# Substitutions in a minibinder against a TrmB domain protein

A lone phenylalanine supplied the only aromatic side chain in the target site considered here, a largely helical surface rich in charged and polar residues. The target was a transcription regulator TrmB N-terminal domain-containing protein from the TACK group, and the binder was a minibinder of 94 residues.

Target sequence: MFNNIWRRSKLSLERVIKALERLGLTRIEAEVYVFTAKNGSQTILELCETLNYSKRQVNATLKTLIEEALITKKGNNYHAIPFEKALELLIEREKQEAQFVQERKEELLANWSKEK

Starting binder sequence: NRRIVELAFDRFAVAARRIERRMEAIVDDPGLSRAEKRRRVRALARERDRRKARVEGIAIRVFGGPRNRNAQYWVWRVRRASGRRGNELEDEVE

Modelled complex:
Amino acid sequence: MFNNIWRRSKLSLERVIKALERLGLTRIEAEVYVFTAKNGSQTILELCETLNYSKRQVNATLKTLIEEALITKKGNNYHAIPFEKALELLIEREKQEAQFVQERKEELLANWSKEK
Amino acid sequence: NRRIVELAFDRFAVAARRIERRMEAIVDDPGLSRAEKRRRVRALARERDRRKARVEGIAIRVFGGPRNRNAQYWVWRVRRASGRRGNELEDEVE
Repeated sequence: MFNNIWRRSKLSLERVIKALERLGLTRIEAEVYVFTAKNGSQTILELCETLNYSKRQVNATLKTLIEEALITKKGNNYHAIPFEKALELLIEREKQEAQFVQERKEELLANWSKEK
Repeated sequence: NRRIVELAFDRFAVAARRIERRMEAIVDDPGLSRAEKRRRVRALARERDRRKARVEGIAIRVFGGPRNRNAQYWVWRVRRASGRRGNELEDEVE
């Protein structure tokens, strides 16, 4: 029963999940973030049961999402930052990466021309 | 100052990829017991985390504090470069 509800919700949220993947999240990271942001704080067991991933997959995913500041841990509960904030953060990170390369464009082109 | 952070990051990214490849080789080695895989993968994870913390510290010092936008950007880049795959490999041997 729980998996059926998430499956229907996941179909309606596929565009959101795909957008997060384009912004650098893996599929499981996007699903864990979206489910938690949509439904409120979650435990590891709730995530495993609902999303149909192993405890090890969920643990690794939560560690990454915490490192990227998309989820915070409070005791045994995991809380997603609001979606609007997450989207702004991920878009800004992509802009900064592009700007970093753009600022070095002339140097990179010169180095390419010097090498074989 | 920005070049100091860039150099430290580049060195870390290379080391993180090397550590990840070593973890994969350990996990995939049929001649190692699960307990031995766990010990070796954990040791590599500790080295990665020490290197990560050093580079994060450099970025924070160069940009004047942990709340500076540039410091936060480079801390994020360091964490991303440590590899999602490493987290998966660590959990595989648990």

Every structure described here, and every rise, fall or absence of change in binding, was estimated by computation and not measured. Each mutant was made from, and compared with, the working design, meaning the best binder up to that point.

## The third helix of the binder

The first substitution, Tyr73Trp, lay in helix 3. The starting design could not be placed reliably on the target, so the partners of its tyrosine were unknown. Computed binding went up, and the mutant became the working design. Trp73 rested against target Gln96, Glu97 and Phe100. Its broad indole ring may have helped to settle the binder on this patch, at least in the starting background.

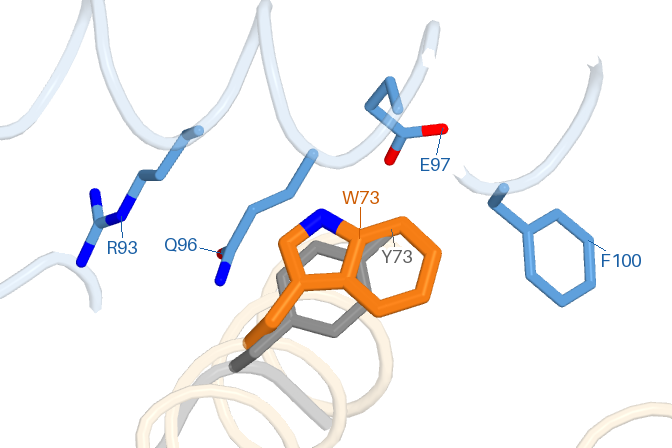
Tyr73Trp, with the old side chain in gray, the new one in orange, and target Arg93, Gln96, Glu97 and Phe100 in blue. Each close-up shows one of several predicted models, with close polar atoms joined by dashes; some don't hold up in repeat predictions, and the text doesn't count them.

Arg80Glu reversed the charge of a helix 3 residue that had formed a salt bridge with target Glu68 and a hydrogen bond to the backbone of target Gly24. Computed binding fell sharply, and Arg80 was retained. The mutant had no dependable binding geometry, plausibly because glutamate could not donate the hydrogen bond and would repel Glu68.

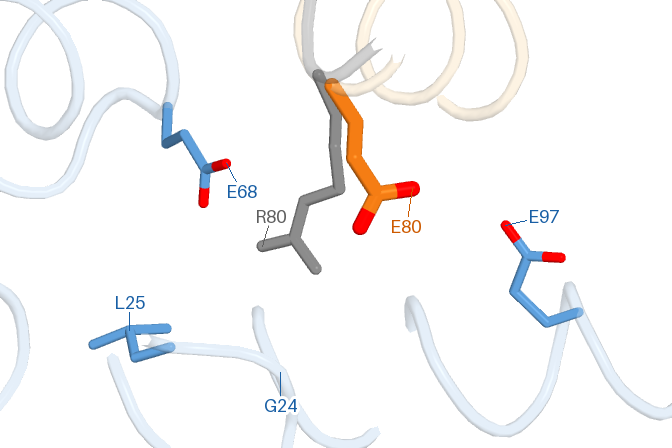
Arg80Glu laid onto the earlier design's pose, near target Gly24, Leu25, Glu68 and Glu97.

Further along the helix, Asn87Tyr replaced an amide that lay against target Ala60 and Lys63 and hydrogen bonded to Thr64 and Glu67. Computed binding went down, so the substitution was discarded. The position of this mutant on the target was uncertain. A bulky ring probably fitted poorly where the small amide had satisfied neighbouring polar groups.

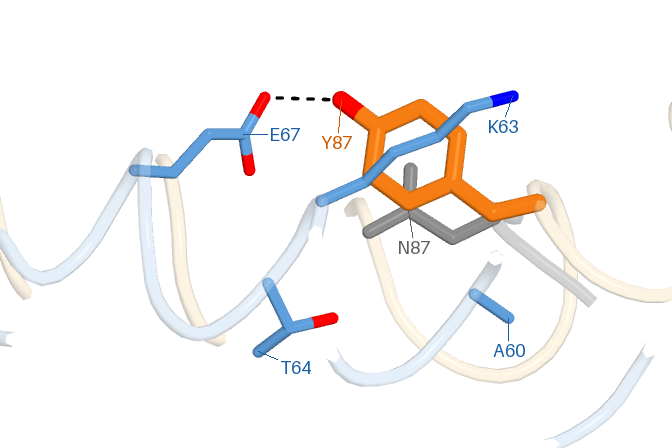
Asn87Tyr with target Ala60, Lys63, Thr64 and Glu67.

## The second helix and the chain ends

In helix 2, Lys52Arg altered a residue that had only grazed target Glu67. Computed binding rose, and Arg52 was carried forward. The arginine formed a salt bridge with Glu67, while binder Arg69 gained contact with target Gln96. The longer reach and broader charged group of arginine may have suited this carboxylate.

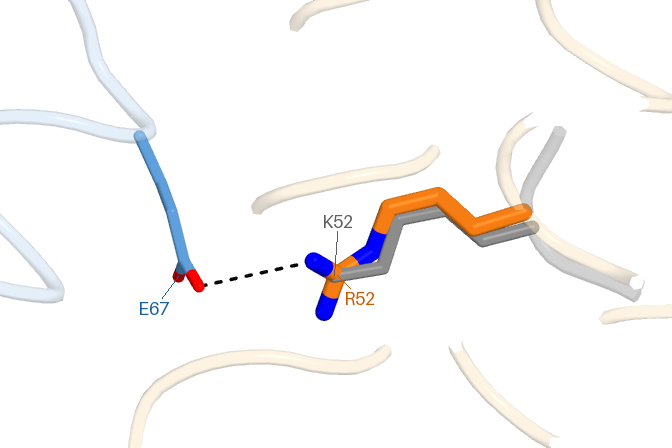
Lys52Arg beside target Glu67.

Asn1Gly/Asp91Ala changed both ends of the binder. Asn1, in a loop, had no persistent partner, whereas Asp91 in helix 3 touched target Arg56 and Asn59 and hydrogen bonded to the latter. Computed binding went up markedly, and both substitutions entered the working design. Gly1 remained free of lasting contacts, and Ala91 kept only the one with Arg56. Alanine favors helices and costs less to bury than aspartate, which might explain the gain, but the two changes were not separated.

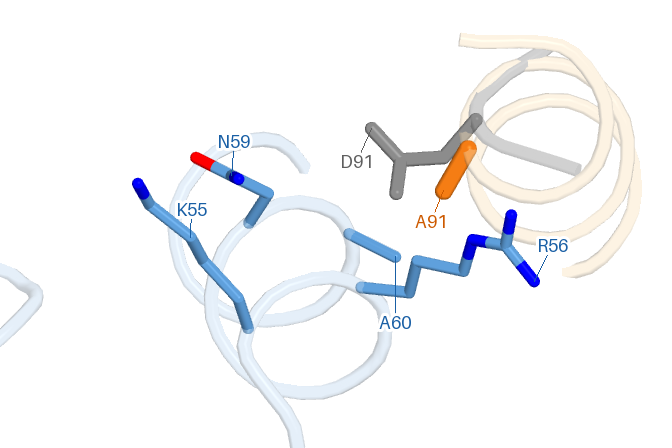
Asp91Ala with target Lys55, Arg56, Asn59 and Ala60.

## Aromatic and charged positions along the third helix

Gln72Leu/Trp73Tyr combined a change at a glutamine without stable target contacts with reversion of the tryptophan that lay on target Gln96, Glu97 and Phe100. Computed binding was essentially unchanged, and neither was adopted. Tyr73 touched Gln96 and Glu97 and hydrogen bonded to the latter, but no longer met Phe100; binder Arg80 also lost its packing against target Glu68. The hydrogen bond may have offset the smaller ring, although a contribution from Leu72, which had no regular partner, could not be excluded.

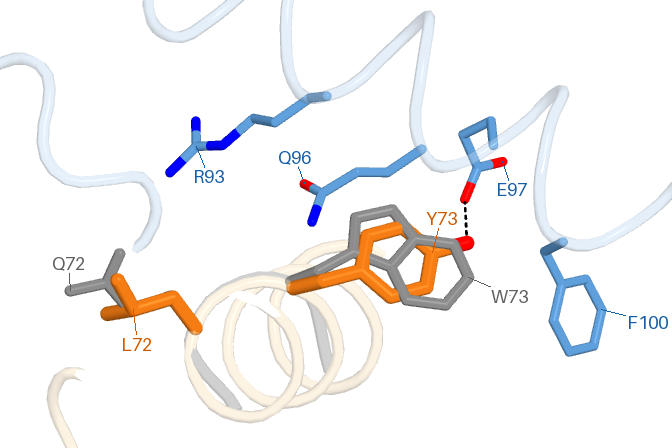
Gln72Leu/Trp73Tyr with target Arg93, Gln96, Glu97 and Phe100.

Glu90Lys put a positive charge where the binder had made a salt bridge with target Lys63. Computed binding declined, and Glu90 stayed. Lys90 found no lasting partner, although binder Arg84 gained packing against target Glu29. Exchanging an ion pair for two like charges was the likely cost.

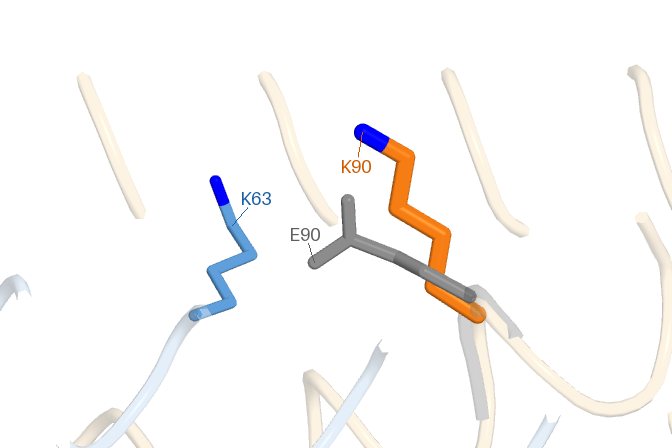
Glu90Lys beside target Lys63.

Arg79Lys exchanged an arginine that leaned on target Glu67 and hydrogen bonded to its backbone. With computed binding about level, the working design was left as it was. Lys79 still touched Glu67 but lacked the hydrogen bond, and binder Trp76 and Arg80 ceased to pack against target Glu68. These particular contacts apparently contributed little.

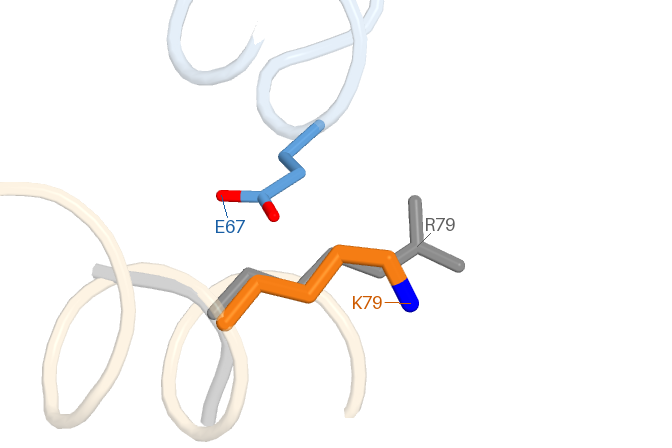
Arg79Lys beside target Glu67.

The same exchange in Arg84Lys affected a side chain that hydrogen bonded to the target backbone at Gly24, touched Thr26 and paired with Glu29. Computed binding went down, and the arginine was kept. Lys84 preserved the hydrogen bond and salt bridge but touched target Thr64 in place of Thr26. Meanwhile, target Glu68 lost its packing with binder Trp76 and Arg80 and its salt bridge to Arg80, so the penalty may have arisen partly in this neighbouring network.

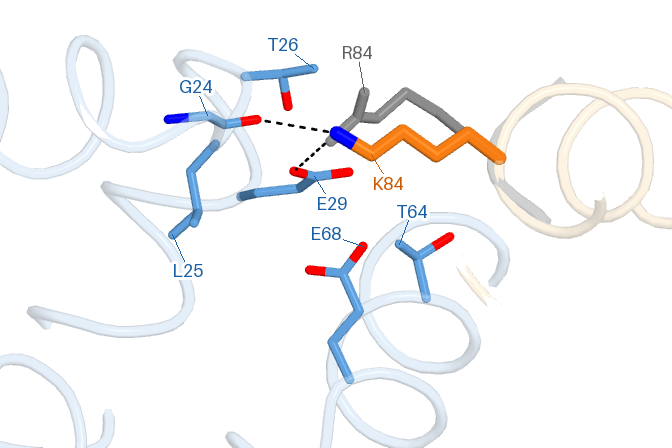
Arg84Lys with target Gly24, Leu25, Thr26, Glu29, Thr64 and Glu68.

In Arg69Leu/Ala91Asp, the outgoing arginine had paired with target Glu92 and touched Gln96, and the alanine had rested on target Arg56. A large drop in computed binding followed, and the mutant was set aside. Leu69 merely brushed Gln96, Asp91 touched Arg56 and Asn59, and binder Arg77 gained packing against target Glu97. The missing salt bridge, the restored aspartate or both could have been responsible.

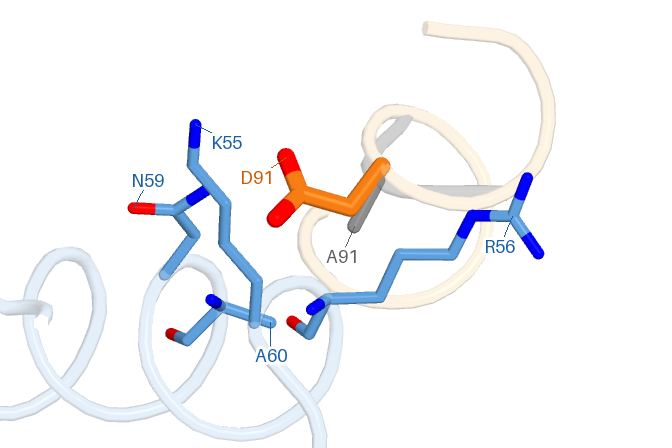
Ala91Asp with target Lys55, Arg56, Asn59 and Ala60.

## The margins of the interface

Gly86Thr/Glu88Leu lay late in helix 3, where Gly86 had no consistent target contact and Glu88 scarcely reached target Ala60. Computed binding went up, and this mutant became the working design. Leu88 settled against Ala60, while Thr86 acquired no partner. Binder Arg2 lost a salt bridge to target Glu103, and Arg80 lost packing against target Glu68. A nonpolar contact with alanine, or a firmer helix without glycine, might account for the gain; neither substitution was tested alone.

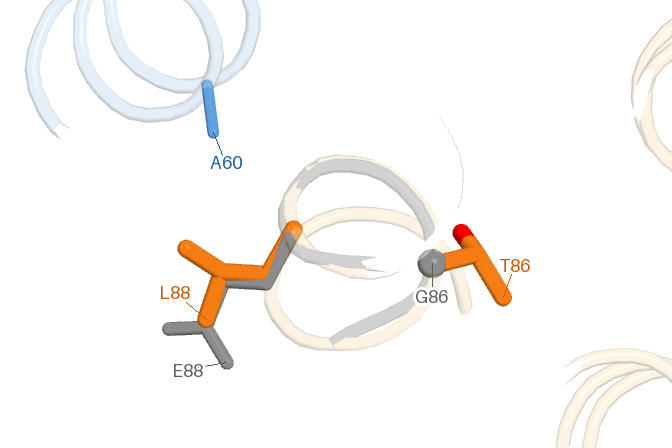
Gly86Thr/Glu88Leu with target Ala60.

Arg2Glu/Arg42Lys changed arginines in helices 1 and 2, neither of which steadily engaged the target in the working design. Computed binding barely moved, and the pair was not retained. Glu2 lay near the like charge of target Glu103, and Lys42 had no regular partner. Both positions were probably too peripheral to matter much.

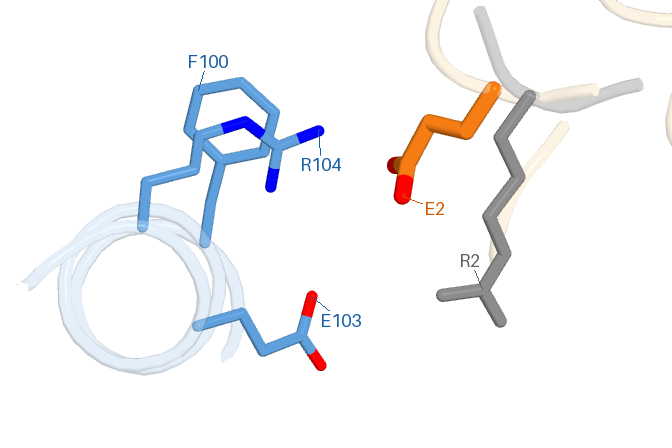
Arg2Glu with target Phe100, Glu103 and Arg104.

Arg2Glu/Ala81Val joined the same charge reversal to a substitution in helix 3, again at residues without lasting target contacts. There was no appreciable change in computed binding, and the working design stood. Here Glu2 touched target Phe100 and formed a salt bridge with Arg104, while still lying near Glu103. Val81 did not engage the target, but binder Arg80 regained packing against target Glu68. Attraction and repulsion around Glu2 may have roughly cancelled.

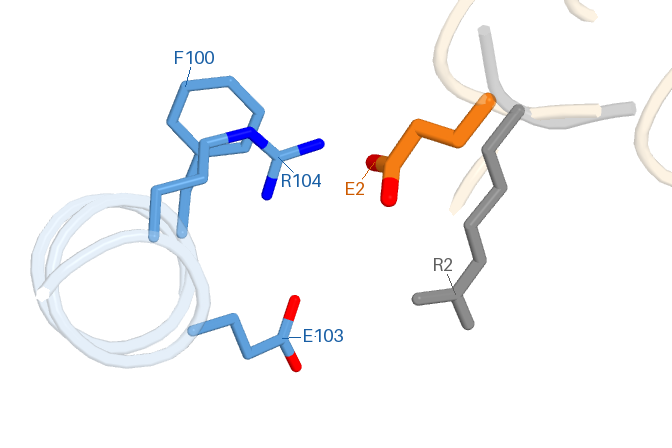
Arg2Glu in the Arg2Glu/Ala81Val mutant, with target Phe100, Glu103 and Arg104.

## Charged residues across the three helices

Arg80Glu/Arg84Glu reversed two adjacent charges on the face of helix 3. Arg80 had paired with target Glu68, and Arg84 had engaged target Glu29, Thr26 and the Gly24 backbone. Computed binding went down steeply, and both arginines were kept. No reliable placement emerged for the mutant, as with Arg80Glu alone, consistent with repulsion from this acidic part of the target.

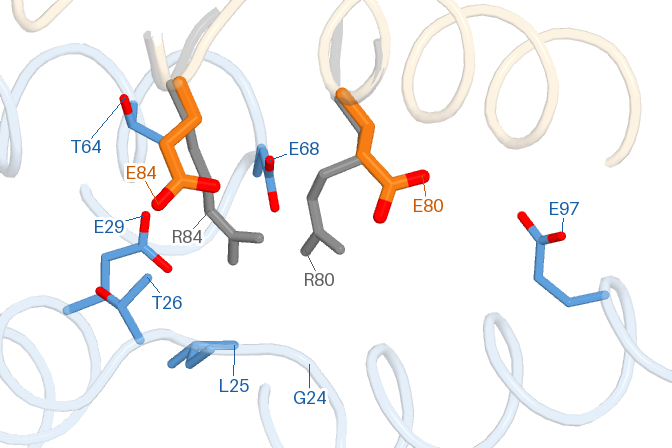
Arg80Glu/Arg84Glu laid onto the earlier design's pose, near target Gly24, Thr26, Glu29 and Glu68.

Glu90Asn substituted a shorter, neutral side chain for the salt bridge partner of target Lys63. The result was a large fall in computed binding, and the mutant was dropped. Asn90 made only glancing contact with Lys63, although binder Arg84 gained packing against target Glu29. Together with Glu90Lys, this suggested that the ion pair itself mattered, since removing it was costly even without an added positive charge.

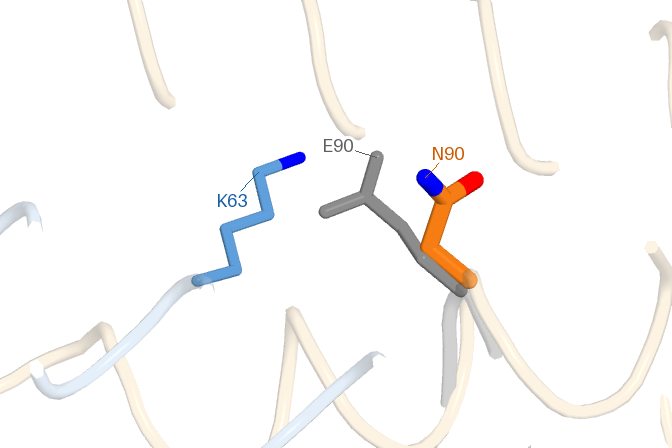
Glu90Asn beside target Lys63.

Arg2Glu was then made alone, replacing the helix 1 arginine that had no stable partner. Computed binding stayed about the same, and the substitution was not taken up. Glu2 again sat near target Glu103. This tolerance implied that Arg42Lys and Ala81Val had also been close to neutral.

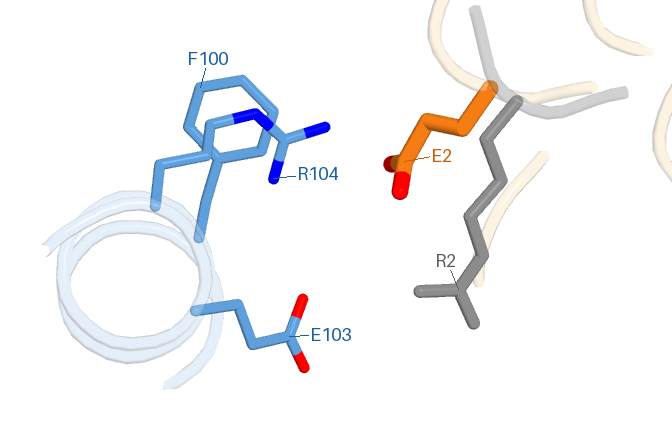
The single substitution Arg2Glu, with target Phe100, Glu103 and Arg104.

Arg52Lys returned lysine to the helix 2 position where arginine formed a salt bridge with target Glu67. Computed binding dropped substantially, so Arg52 remained. Lys52 also made the salt bridge in this background, while binder Trp76 lost its packing against target Glu68. That packing had been lost without penalty in Arg79Lys, so the contacts did not explain the size of the effect, although both comparisons at position 52 favored arginine.

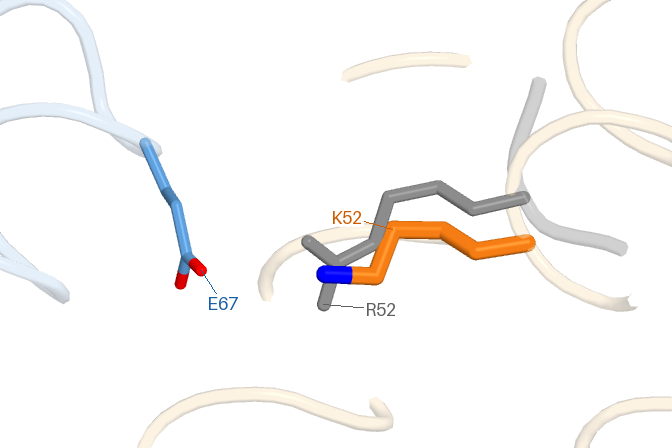
Arg52Lys beside target Glu67.

## The interface as a whole

The best design carried Asn1Gly/Lys52Arg/Tyr73Trp/Gly86Thr/Glu88Leu/Asp91Ala. Its computed binding was far above that of the starting design, and its interface was predicted with confidence.

Final binder sequence: GRRIVELAFDRFAVAARRIERRMEAIVDDPGLSRAEKRRRVRALARERDRRRARVEGIAIRVFGGPRNRNAQWWVWRVRRASGRRTNLLEAEVE

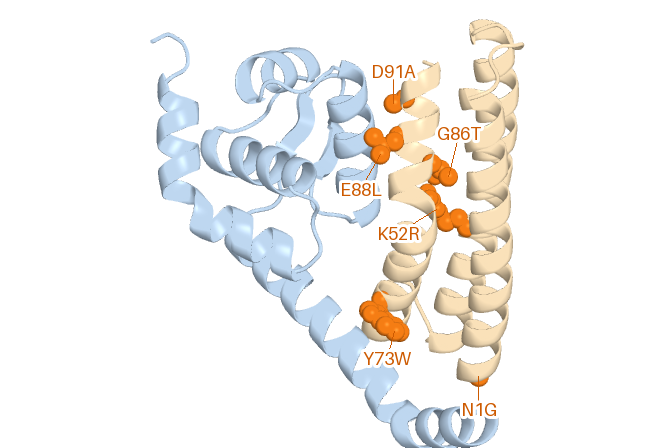
The final complex, with the target in pale blue, the binder in pale orange and side chains that differ from the start as orange spheres.

The predictions favored a binder that met the target's glutamates with arginines, chiefly from helix 3. Binder Arg80 paired with target Glu68, Arg84 with Glu29, and Arg52, from helix 2, with Glu67. Arginine was preferred to lysine at positions 52 and 84, whereas either served at 79. Binder Arg69, Arg77 and Glu6 added salt bridges to target Glu92, Glu97 and Arg104, respectively, although none was changed in isolation.

Beside target Gln96, Glu97 and Phe100, the models supported an aromatic residue at binder position 73: tryptophan helped initially, and tyrosine did about as well later alongside Leu72. Binder Trp74 and Trp76 extended this surface but went untested. Along the target helix from Arg56 to Glu67, the favored binder residues were a compact hydrogen-bonding asparagine at 87 and a glutamate at 90 facing Lys63. Nonpolar Leu88 and Ala91 also appeared suitable, though each arrived with a second substitution.

Binder positions 2, 42 and 81 tolerated the changes tried. The changes to avoid, by these predictions, were negative charge at 80, alone or together with 84, lysine at 52 or 84, a bulky ring at 87, and loss of the carboxylate at 90.